# Fitting an antibody to a plasmid stabilization protein

The target, a plasmid stabilization system protein from Flavobacteriia: MDFELKLTLDVEAQIEIEKAIEYYETLQEGLGREFYYYLEGYFKTLQLGNVFFQIKRKPVFRELALKRFPYVIIYEHIEDEIYIYSVFNTQQNPKKKKRH

The starting antibody Fv: VH: EVQLVESGGGLVQPGGSLRLSCAASGFTLSVYKMNWVRQAPGKGLEWVGEIPAYDPSDTTHYAESVKGRFTISRDDSKNSLYLQMNSLKTEDTAVYYCARGRLFGLPATRNGDGDFPWGQGTTVTVSS VL: DIVMTQTPLSLSVTPGQPASISCKSSQSLLYYKGAYYFNWVLQKPGQSPQRLIYEASNRVSGVPDRFSGSGSGTDFTLKISRVEAEDVGVYYCMQNKDHLTFGQGTKLEIK

Predicted structure:
Amino acid sequence: MDFELKLTLDVEAQIEIEKAIEYYETLQEGLGREFYYYLEGYFKTLQLGNVFFQIKRKPVFRELALKRFPYVIIYEHIEDEIYIYSVFNTQQNPKKKKRH
Amino acid sequence: EVQLVESGGGLVQPGGSLRLSCAASGFTLSVYKMNWVRQAPGKGLEWVGEIPAYDPSDTTHYAESVKGRFTISRDDSKNSLYLQMNSLKTEDTAVYYCARGRLFGLPATRNGDGDFPWGQGTTVTVSS
Amino acid sequence: DIVMTQTPLSLSVTPGQPASISCKSSQSLLYYKGAYYFNWVLQKPGQSPQRLIYEASNRVSGVPDRFSGSGSGTDFTLKISRVEAEDVGVYYCMQNKDHLTFGQGTKLEIK
């Protein structure tokens, strides 16, 4: 039985994910679906609890860049919870990144 | 905001067919598991079936009472969910709701209030 | 299918008094420590069902503090600390671990 941390999406992350998926589907039929499953894999990895990525703004935020898509997951790991603040398009203005 | 609107209900004879629609707004329907749920007059809630996020080749699932007669589908370009009901029986008489399900296998997103919206329902009456 | 068994099926309560509804699932609904694929849903007279509690214990935005959910694994409870007139309706427990299944419903009435 796999060990999993609790993962919670912020509302803004949910909206950003939906927009990213819609965008990729307009570029190519099925690409939005690929983004969905690819991102799901990253969330599963975060839930395993054995991966810690670069801290960009302490103590709140960590970042995990997607290899295949120009997006970064901005999240926090506190105790046994992963909180996803944003799935941010790295080709956007960096000042639009969610901050705490 | 997030909204689901069912339509297409009506009066139909046993053995007939009917197609229900569920129009989604405020969210991308295809990224969620979507459900049809029904409620017969004076009865509790009964799950009818589900369609997984995205892939129509993923297994859609149906309650035994409707399996083989009902088909769930969606049209991403219209952000809409459908329930095709064939070989209708009097016991299919109910208010039919569409309901948004889980995202990424999570039990809920933070705040929870928009992650499981229900529509207002559409009434199907199967009567001879 | 995961069977949800709800008790009581009917509850008549004097205004201002507490109420408690229990639900038992046929298998564990555990997602992670303290988080469950378990929900409480309220259907007020003439309305569509609406979720009150998600993950067993978290109130949906706008749900009053007098509603609280608790439980573990297979045993879950909804409590209303002081019942008000607007609380009347049918309460369903619902699991979303697999395809949705519901308890039989508890009709809450005011004496």

Antibody residues carry HC (heavy chain) or LC (light chain), and unlabelled residues belong to the target. Numbering is sequential along each chain. All structures and binding outcomes here are computed, not measured.

The site has two parts. On the target's helices, HC CDR1 and CDR2 meet Glu18, Ile21 and Tyr36. On its strands, the LC gathers around Lys6. HC CDR3 spans both, from Leu7 and Leu9 to Ile17 and Phe43. Each design is compared with the parent sequence, the best so far.

## The helices and the CDR3 loop

Problem: How does predicted binding shift, if at all, with HC V31F/A108V/R110N?

Solution: It shifts downward. HC Phe31 trades valine's Tyr36 contact for Glu22, and HC Val108 only grazes the strand. HC Asn110 keeps the backbone hydrogen bond to Leu9 but replaces arginine's packing against Thr8 and Tyr83 with a hydrogen bond to Tyr83. No single edit can be blamed.

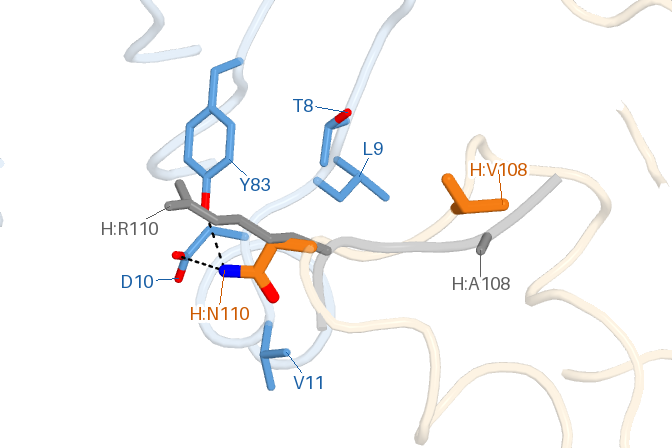
HC R110N/A108V near Thr8, Leu9 and Tyr83, with old side chains gray, new ones orange and target residues blue. Each close-up shows one of several predicted models, with close polar atoms joined by dashes; only those that persist from model to model count as bonds in the text.

Problem: What's the modelled binding outcome of HC V31F/G114E with LC K33R?

Solution: A reduction. In the parent sequence, HC Val31 rests against Glu18, Ile21 and Tyr36, while the other two positions contribute little contact. The new design has no reliable placement, so contacts cannot explain the drop.

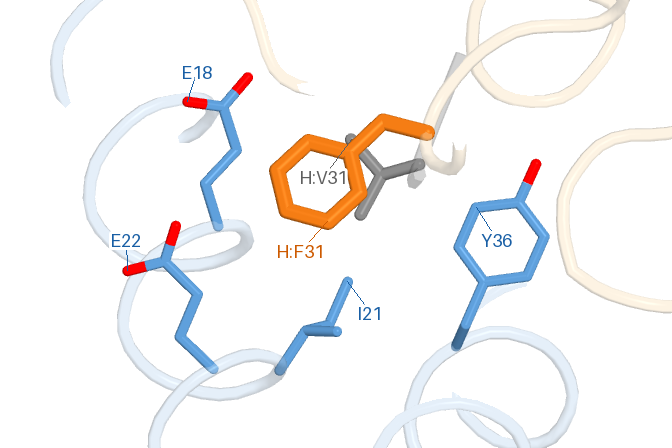
HC V31F beside Glu18, Ile21, Glu22 and Tyr36.

Problem: What is the expected affinity change for HC Y32E/R110N?

Solution: A large decrease, with the pose uncertain. HC Tyr32 hydrogen-bonds to Gln14 and Glu18. Glutamate removes its ring and may repel Glu18, while the second edit removes the arginine lying against Thr8 and Tyr83.

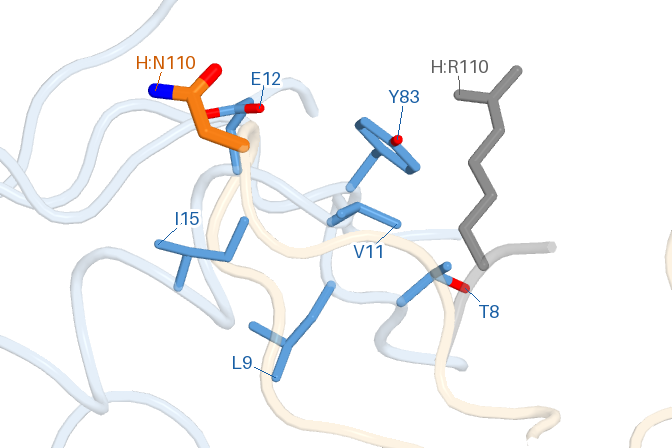
HC R110N, overlaid on the parent pose, near Thr8, Leu9 and Tyr83.

Problem: Is HC Y54R/L106N/T109L predicted to bind worse than the parent sequence?

Solution: Yes, far worse, and no dependable pose emerges. HC Tyr54 lies against Arg33 and Tyr36, where another arginine could face charge repulsion. HC Leu106 covers Leu7 and Leu9, a greasy patch probably ill suited to asparagine. HC Thr109 also touches Leu9.

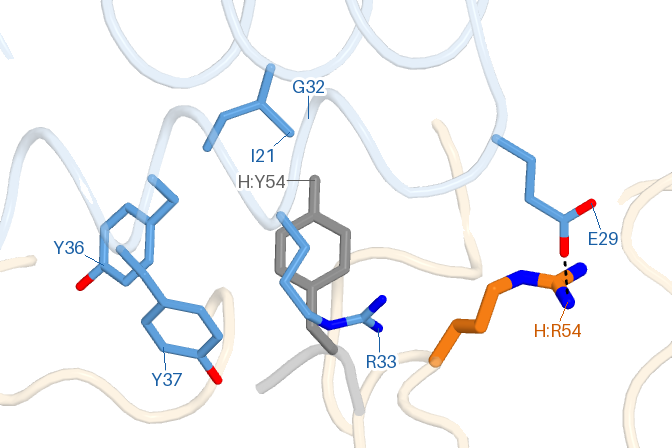
HC Y54R near Arg33, Tyr36 and Tyr37.

Problem: Does computed binding shift with HC T28L/Y54S and LC Y32F?

Solution: It shifts sharply downward, leaving the new contacts unknown. Leucine cannot make HC Thr28's side-chain hydrogen bond to Glu22, and serine lacks HC Tyr54's broad packing surface. LC Phe32 retains the ring that meets Leu5, Lys6 and Asp80, so it looks the mildest edit.

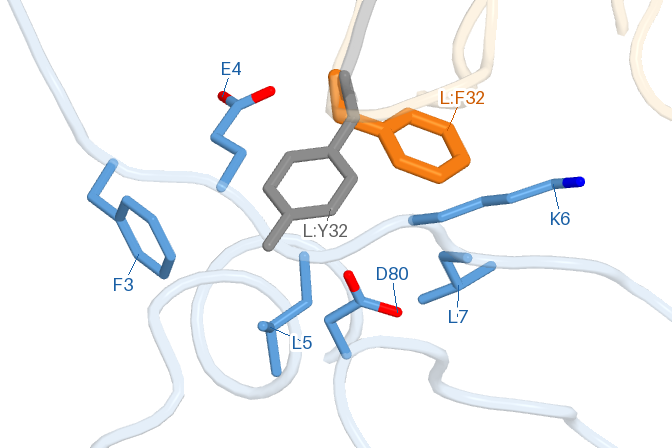
LC Y32F, overlaid on the parent pose, near Leu5, Lys6 and Asp80.

## Along the strand edge

Problem: What's the predicted binding outcome of HC V31F/A108V/T109R?

Solution: An improvement, and this design becomes the parent sequence. Where threonine simply touches Leu9, HC Arg109 makes backbone hydrogen bonds with Leu9 and Val11, a salt bridge with Glu81 and contact with Tyr83. HC Val108 gains packing against Leu9, Val11 and Gln14, and HC Phe31 again swaps Tyr36 for Glu22.

The first design shares two of these edits, so the difference lies in adding HC Arg109 while keeping HC Arg110. Closer pairing of loop and strand is a plausible reason.

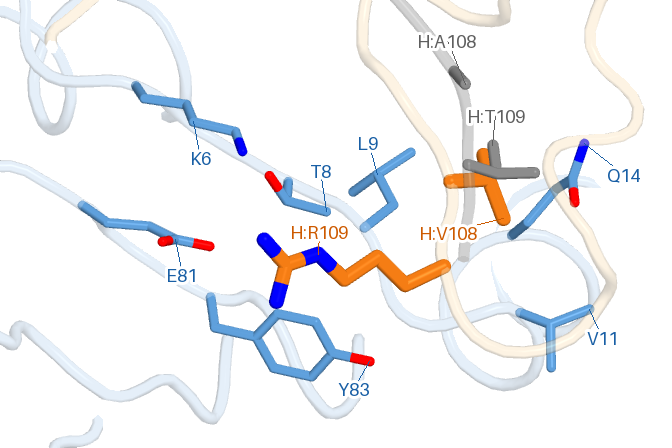
HC T109R/A108V near Leu9, Val11, Glu81 and Tyr83, with the old binder overlaid on the new pose.

Problem: What affinity change is expected from HC L103V/L106Q with LC E55W?

Solution: A large decrease, without a trustworthy pose. The edits shorten HC Leu103 beside Gln14 and Ile17, make HC Leu106 polar against Leu7, Leu9 and Phe43, and remove LC Glu55's salt bridge to Lys6. Any of these could contribute.

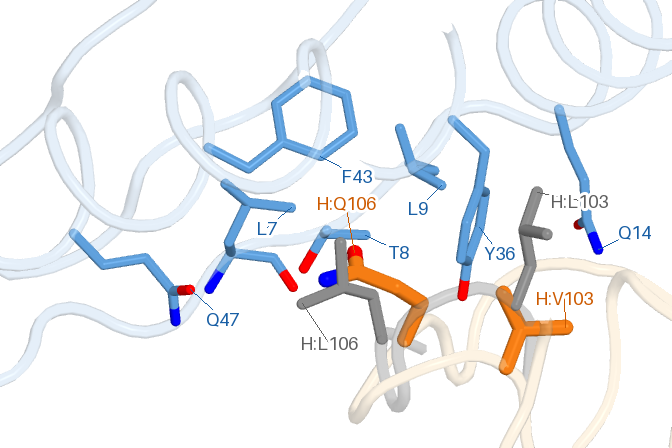
HC L103V/L106Q near Leu7, Leu9, Gln14 and Phe43.

Problem: Is HC P107V/R109S modelled as a worse binder than the parent sequence?

Solution: Yes, worse. Both positions keep their backbone bonds to Leu9, but HC Val107 lacks proline's Thr8 contact, and HC Ser109 loses Val11, Glu81 and Tyr83. Side chains seem to matter even where backbones pair.

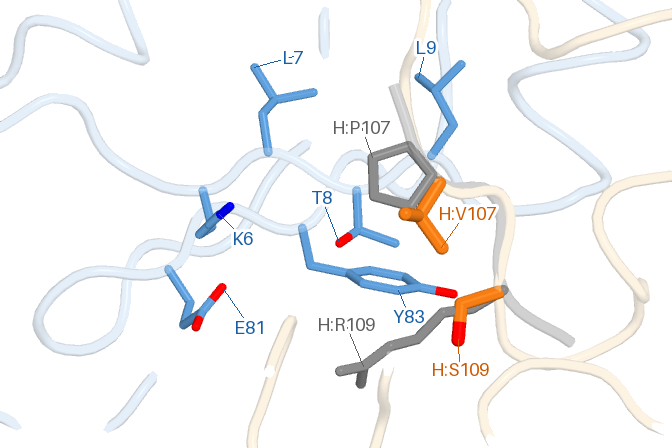
HC R109S/P107V near Thr8, Leu9, Glu81 and Tyr83.

## The helical face and the light-chain flank

Problem: Which way, if any, does predicted binding move with HC Y54W/D55V/P107I?

Solution: Steeply downward. HC Trp54 keeps Ile21 and Arg33 but leaves Tyr36 and Tyr37 for Glu25 and Gly32, and HC Val55 loses aspartate's faint contacts. HC Ile107 gives up Thr8 and the Leu9 backbone bond, while neighbouring HC Leu106 lets go of Leu7 and Leu9. The added bulk may unsettle both parts of the site.

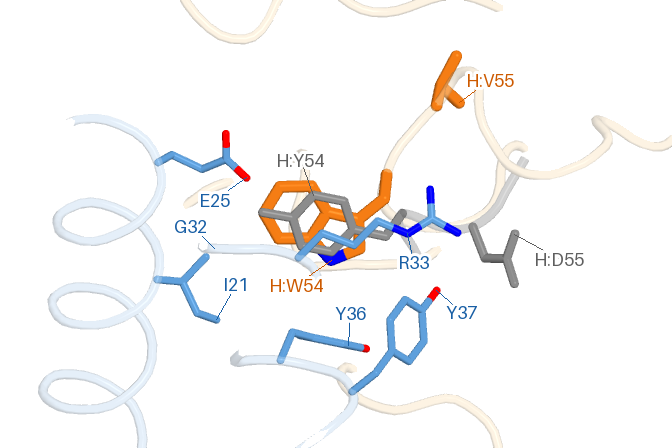
HC Y54W/D55V near Glu25, Arg33, Tyr36 and Tyr37.

Problem: What's the computed binding outcome of HC F27I/F31Y with LC Y31R?

Solution: A reduction. HC Tyr31 exchanges packing against Glu22 for a hydrogen bond to its backbone, and HC Ile27 loses a marginal Glu18 contact. LC Arg31 loses tyrosine's contacts with Lys6 and Gln47, perhaps because Lys6 repels it.

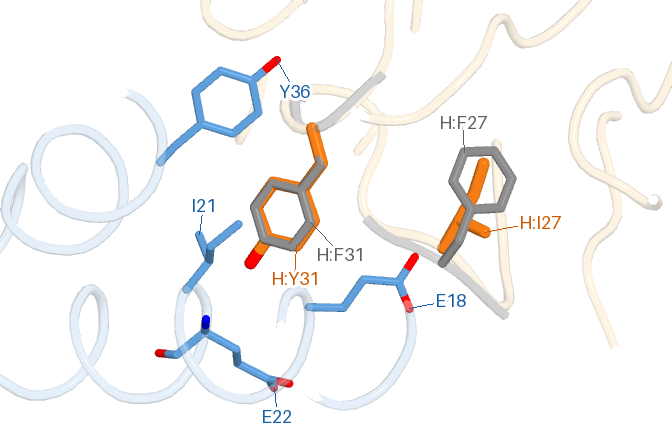
HC F31Y/F27I near Glu18, Ile21 and Glu22.

Problem: What is the expected affinity change for HC T28S with LC A35R?

Solution: None to speak of, so neither edit is kept. HC Ser28 drops the hydrogen bond to Glu22. LC Arg35 trades alanine's Lys6 contact for a hydrogen bond to Thr8 and a salt bridge with Glu81. Gains and losses may cancel.

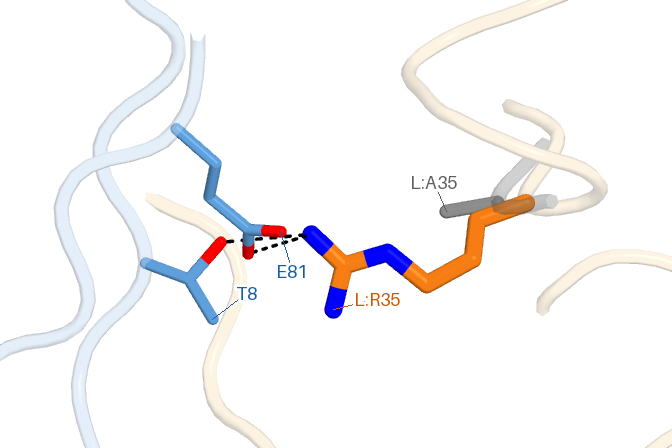
LC A35R near Thr8 and Glu81, with the old binder overlaid on the new pose.

Problem: Is HC N111G with LC Y32S predicted to bind worse than the parent sequence?

Solution: No, it's better, and both edits carry forward. LC Ser32 touches Glu81 instead of tyrosine's Glu4, Leu5 and Lys6. HC Gly111 brushes only Val11, where asparagine also brushes Gln14. These contacts don't explain the gain, though smaller residues might ease strain in the loops.

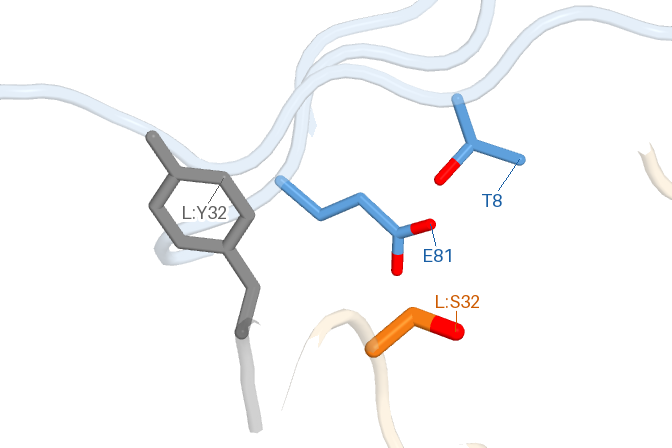
LC Y32S near Thr8 and Glu81, with the old binder overlaid on the new pose.

## The heavy-chain loops and their margins

Problem: How does modelled binding shift, if at all, with HC P107K/R110H?

Solution: It shifts far downward, and the antibody cannot be placed with confidence. In the parent sequence, HC Pro107 meets Thr8 and Leu9, and HC Arg110 forms a salt bridge with Asp10. Lysine may loosen the loop, while shorter, mostly neutral histidine probably cannot maintain that bridge.

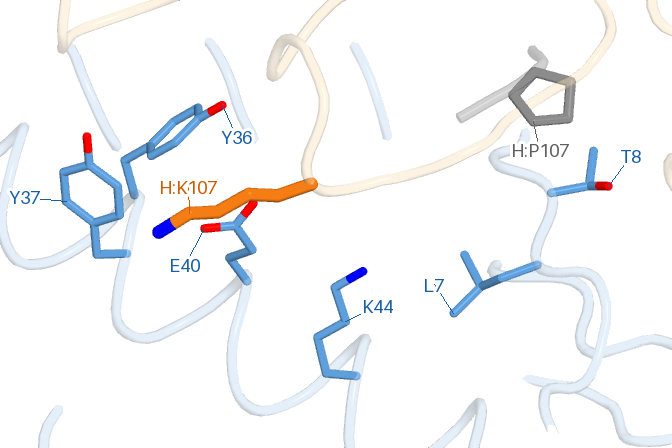
HC P107K, overlaid on the parent pose, near Leu7, Thr8, Glu40 and Lys44.

Problem: What's the predicted binding outcome of HC L29V/D55S?

Solution: No meaningful shift, and the parent sequence stays. HC position 29 has no steady target contact either way, and HC Ser55 loses only glancing contacts with Arg33 and Tyr37. Both positions appear peripheral.

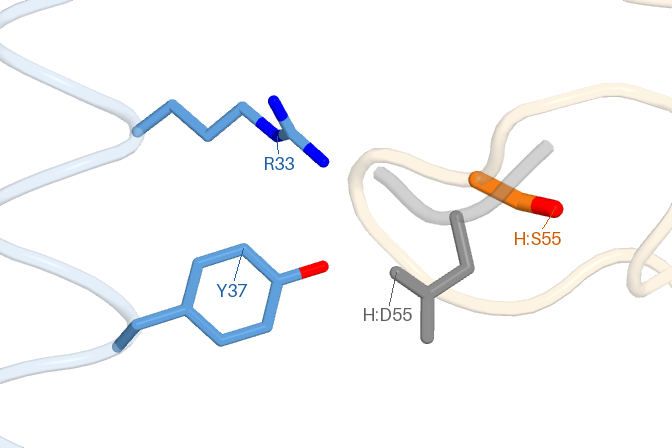
HC D55S near Arg33 and Tyr37.

Problem: What affinity change is expected from HC Y54S/P107N with LC L30R?

Solution: A large decrease, with no reliable pose to inspect. Serine removes the HC Tyr54 ring spanning Ile21, Arg33, Tyr36 and Tyr37, and asparagine replaces the rigid proline at the strand. Either could be costly. LC Leu30 bonds to Lys6 through its backbone, so its edit is harder to judge.

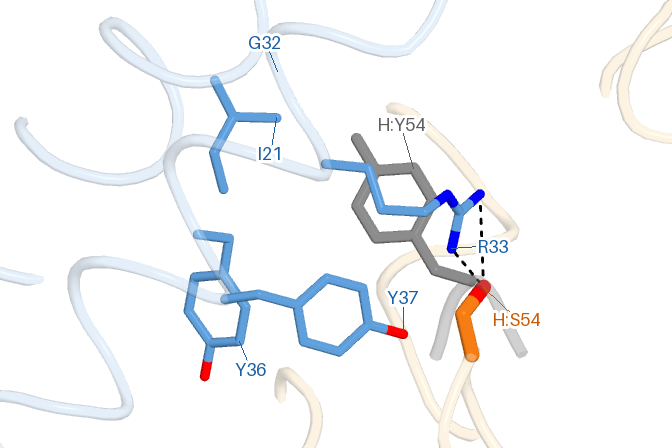
HC Y54S near Ile21, Arg33, Tyr36 and Tyr37.

Problem: Is HC S30G/R102S/D115L computed to bind worse than the parent sequence?

Solution: No, they're comparable, and the edits are left behind. None of the original residues holds the target steadily, and afterwards only HC Gly30 skims Tyr36. Nearby HC Phe31 moves from Glu18 and Glu22 to Arg33 and Tyr36, apparently at little net cost.

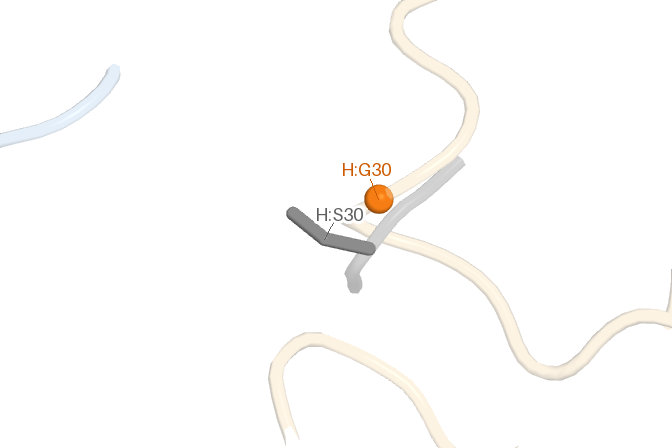
HC S30G, with the old binder overlaid on the new pose and no target residue close enough to draw.

Problem: Does predicted binding shift with HC F31T/G111Y and LC K33R?

Solution: It shifts downward. HC Thr31 keeps Ile21 but loses Glu18 and Glu22, and HC Tyr111 finds no steady partner. LC Arg33 gains a salt bridge with Glu79 and contact with Asp80, which seemingly cannot offset the heavy-chain edits.

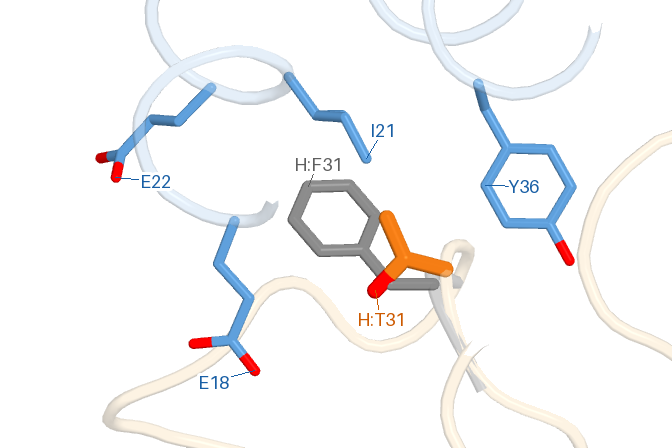
HC F31T near Glu18, Ile21 and Glu22.

## The whole interface

The best design carries HC V31F/A108V/T109R/N111G and LC Y32S. It has a confidently modelled interface and is predicted to bind far better than the start.

Its sequence: VH: EVQLVESGGGLVQPGGSLRLSCAASGFTLSFYKMNWVRQAPGKGLEWVGEIPAYDPSDTTHYAESVKGRFTISRDDSKNSLYLQMNSLKTEDTAVYYCARGRLFGLPVRRGGDGDFPWGQGTTVTVSS VL: DIVMTQTPLSLSVTPGQPASISCKSSQSLLYSKGAYYFNWVLQKPGQSPQRLIYEASNRVSGVPDRFSGSGSGTDFTLKISRVEAEDVGVYYCMQNKDHLTFGQGTKLEIK

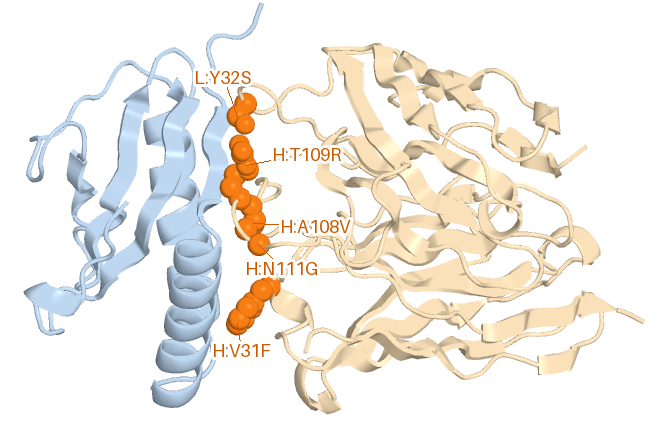
The final complex, with the target pale blue, the binder pale orange and side chains that differ from the start as orange spheres.

Because the edits come in groups, preferences at single positions are inferences. Along the strand, the predictions favor a CDR3 that pairs its backbone with Leu9 and Val11, using rigid HC Pro107, compact HC Val108 and two arginines. In the best design, HC Arg109 lies against Thr8 and Tyr83, without its earlier Glu81 bridge, and HC Arg110 pairs with Asp10. Hydrophobic HC Leu103, HC Phe104 and HC Leu106 cover the patch formed by Leu7, Leu9, Ile17 and Phe43.

On the helices, the predictions favor aromatic rings: HC Phe31 against Ile21, HC Tyr32 hydrogen-bonded to Gln14 and Glu18, and HC Tyr54 across Arg33, Tyr36 and Tyr37. Small residues appear to suit HC position 111 and LC position 32.

They disfavor designs that replace HC Tyr54, HC Pro107 or either of those arginines, make HC Leu106 polar, or put like charges beside Glu18, Arg33 or Lys6. An extra salt bridge at the rim brings no predicted gain when contacts on the helices are given up alongside it.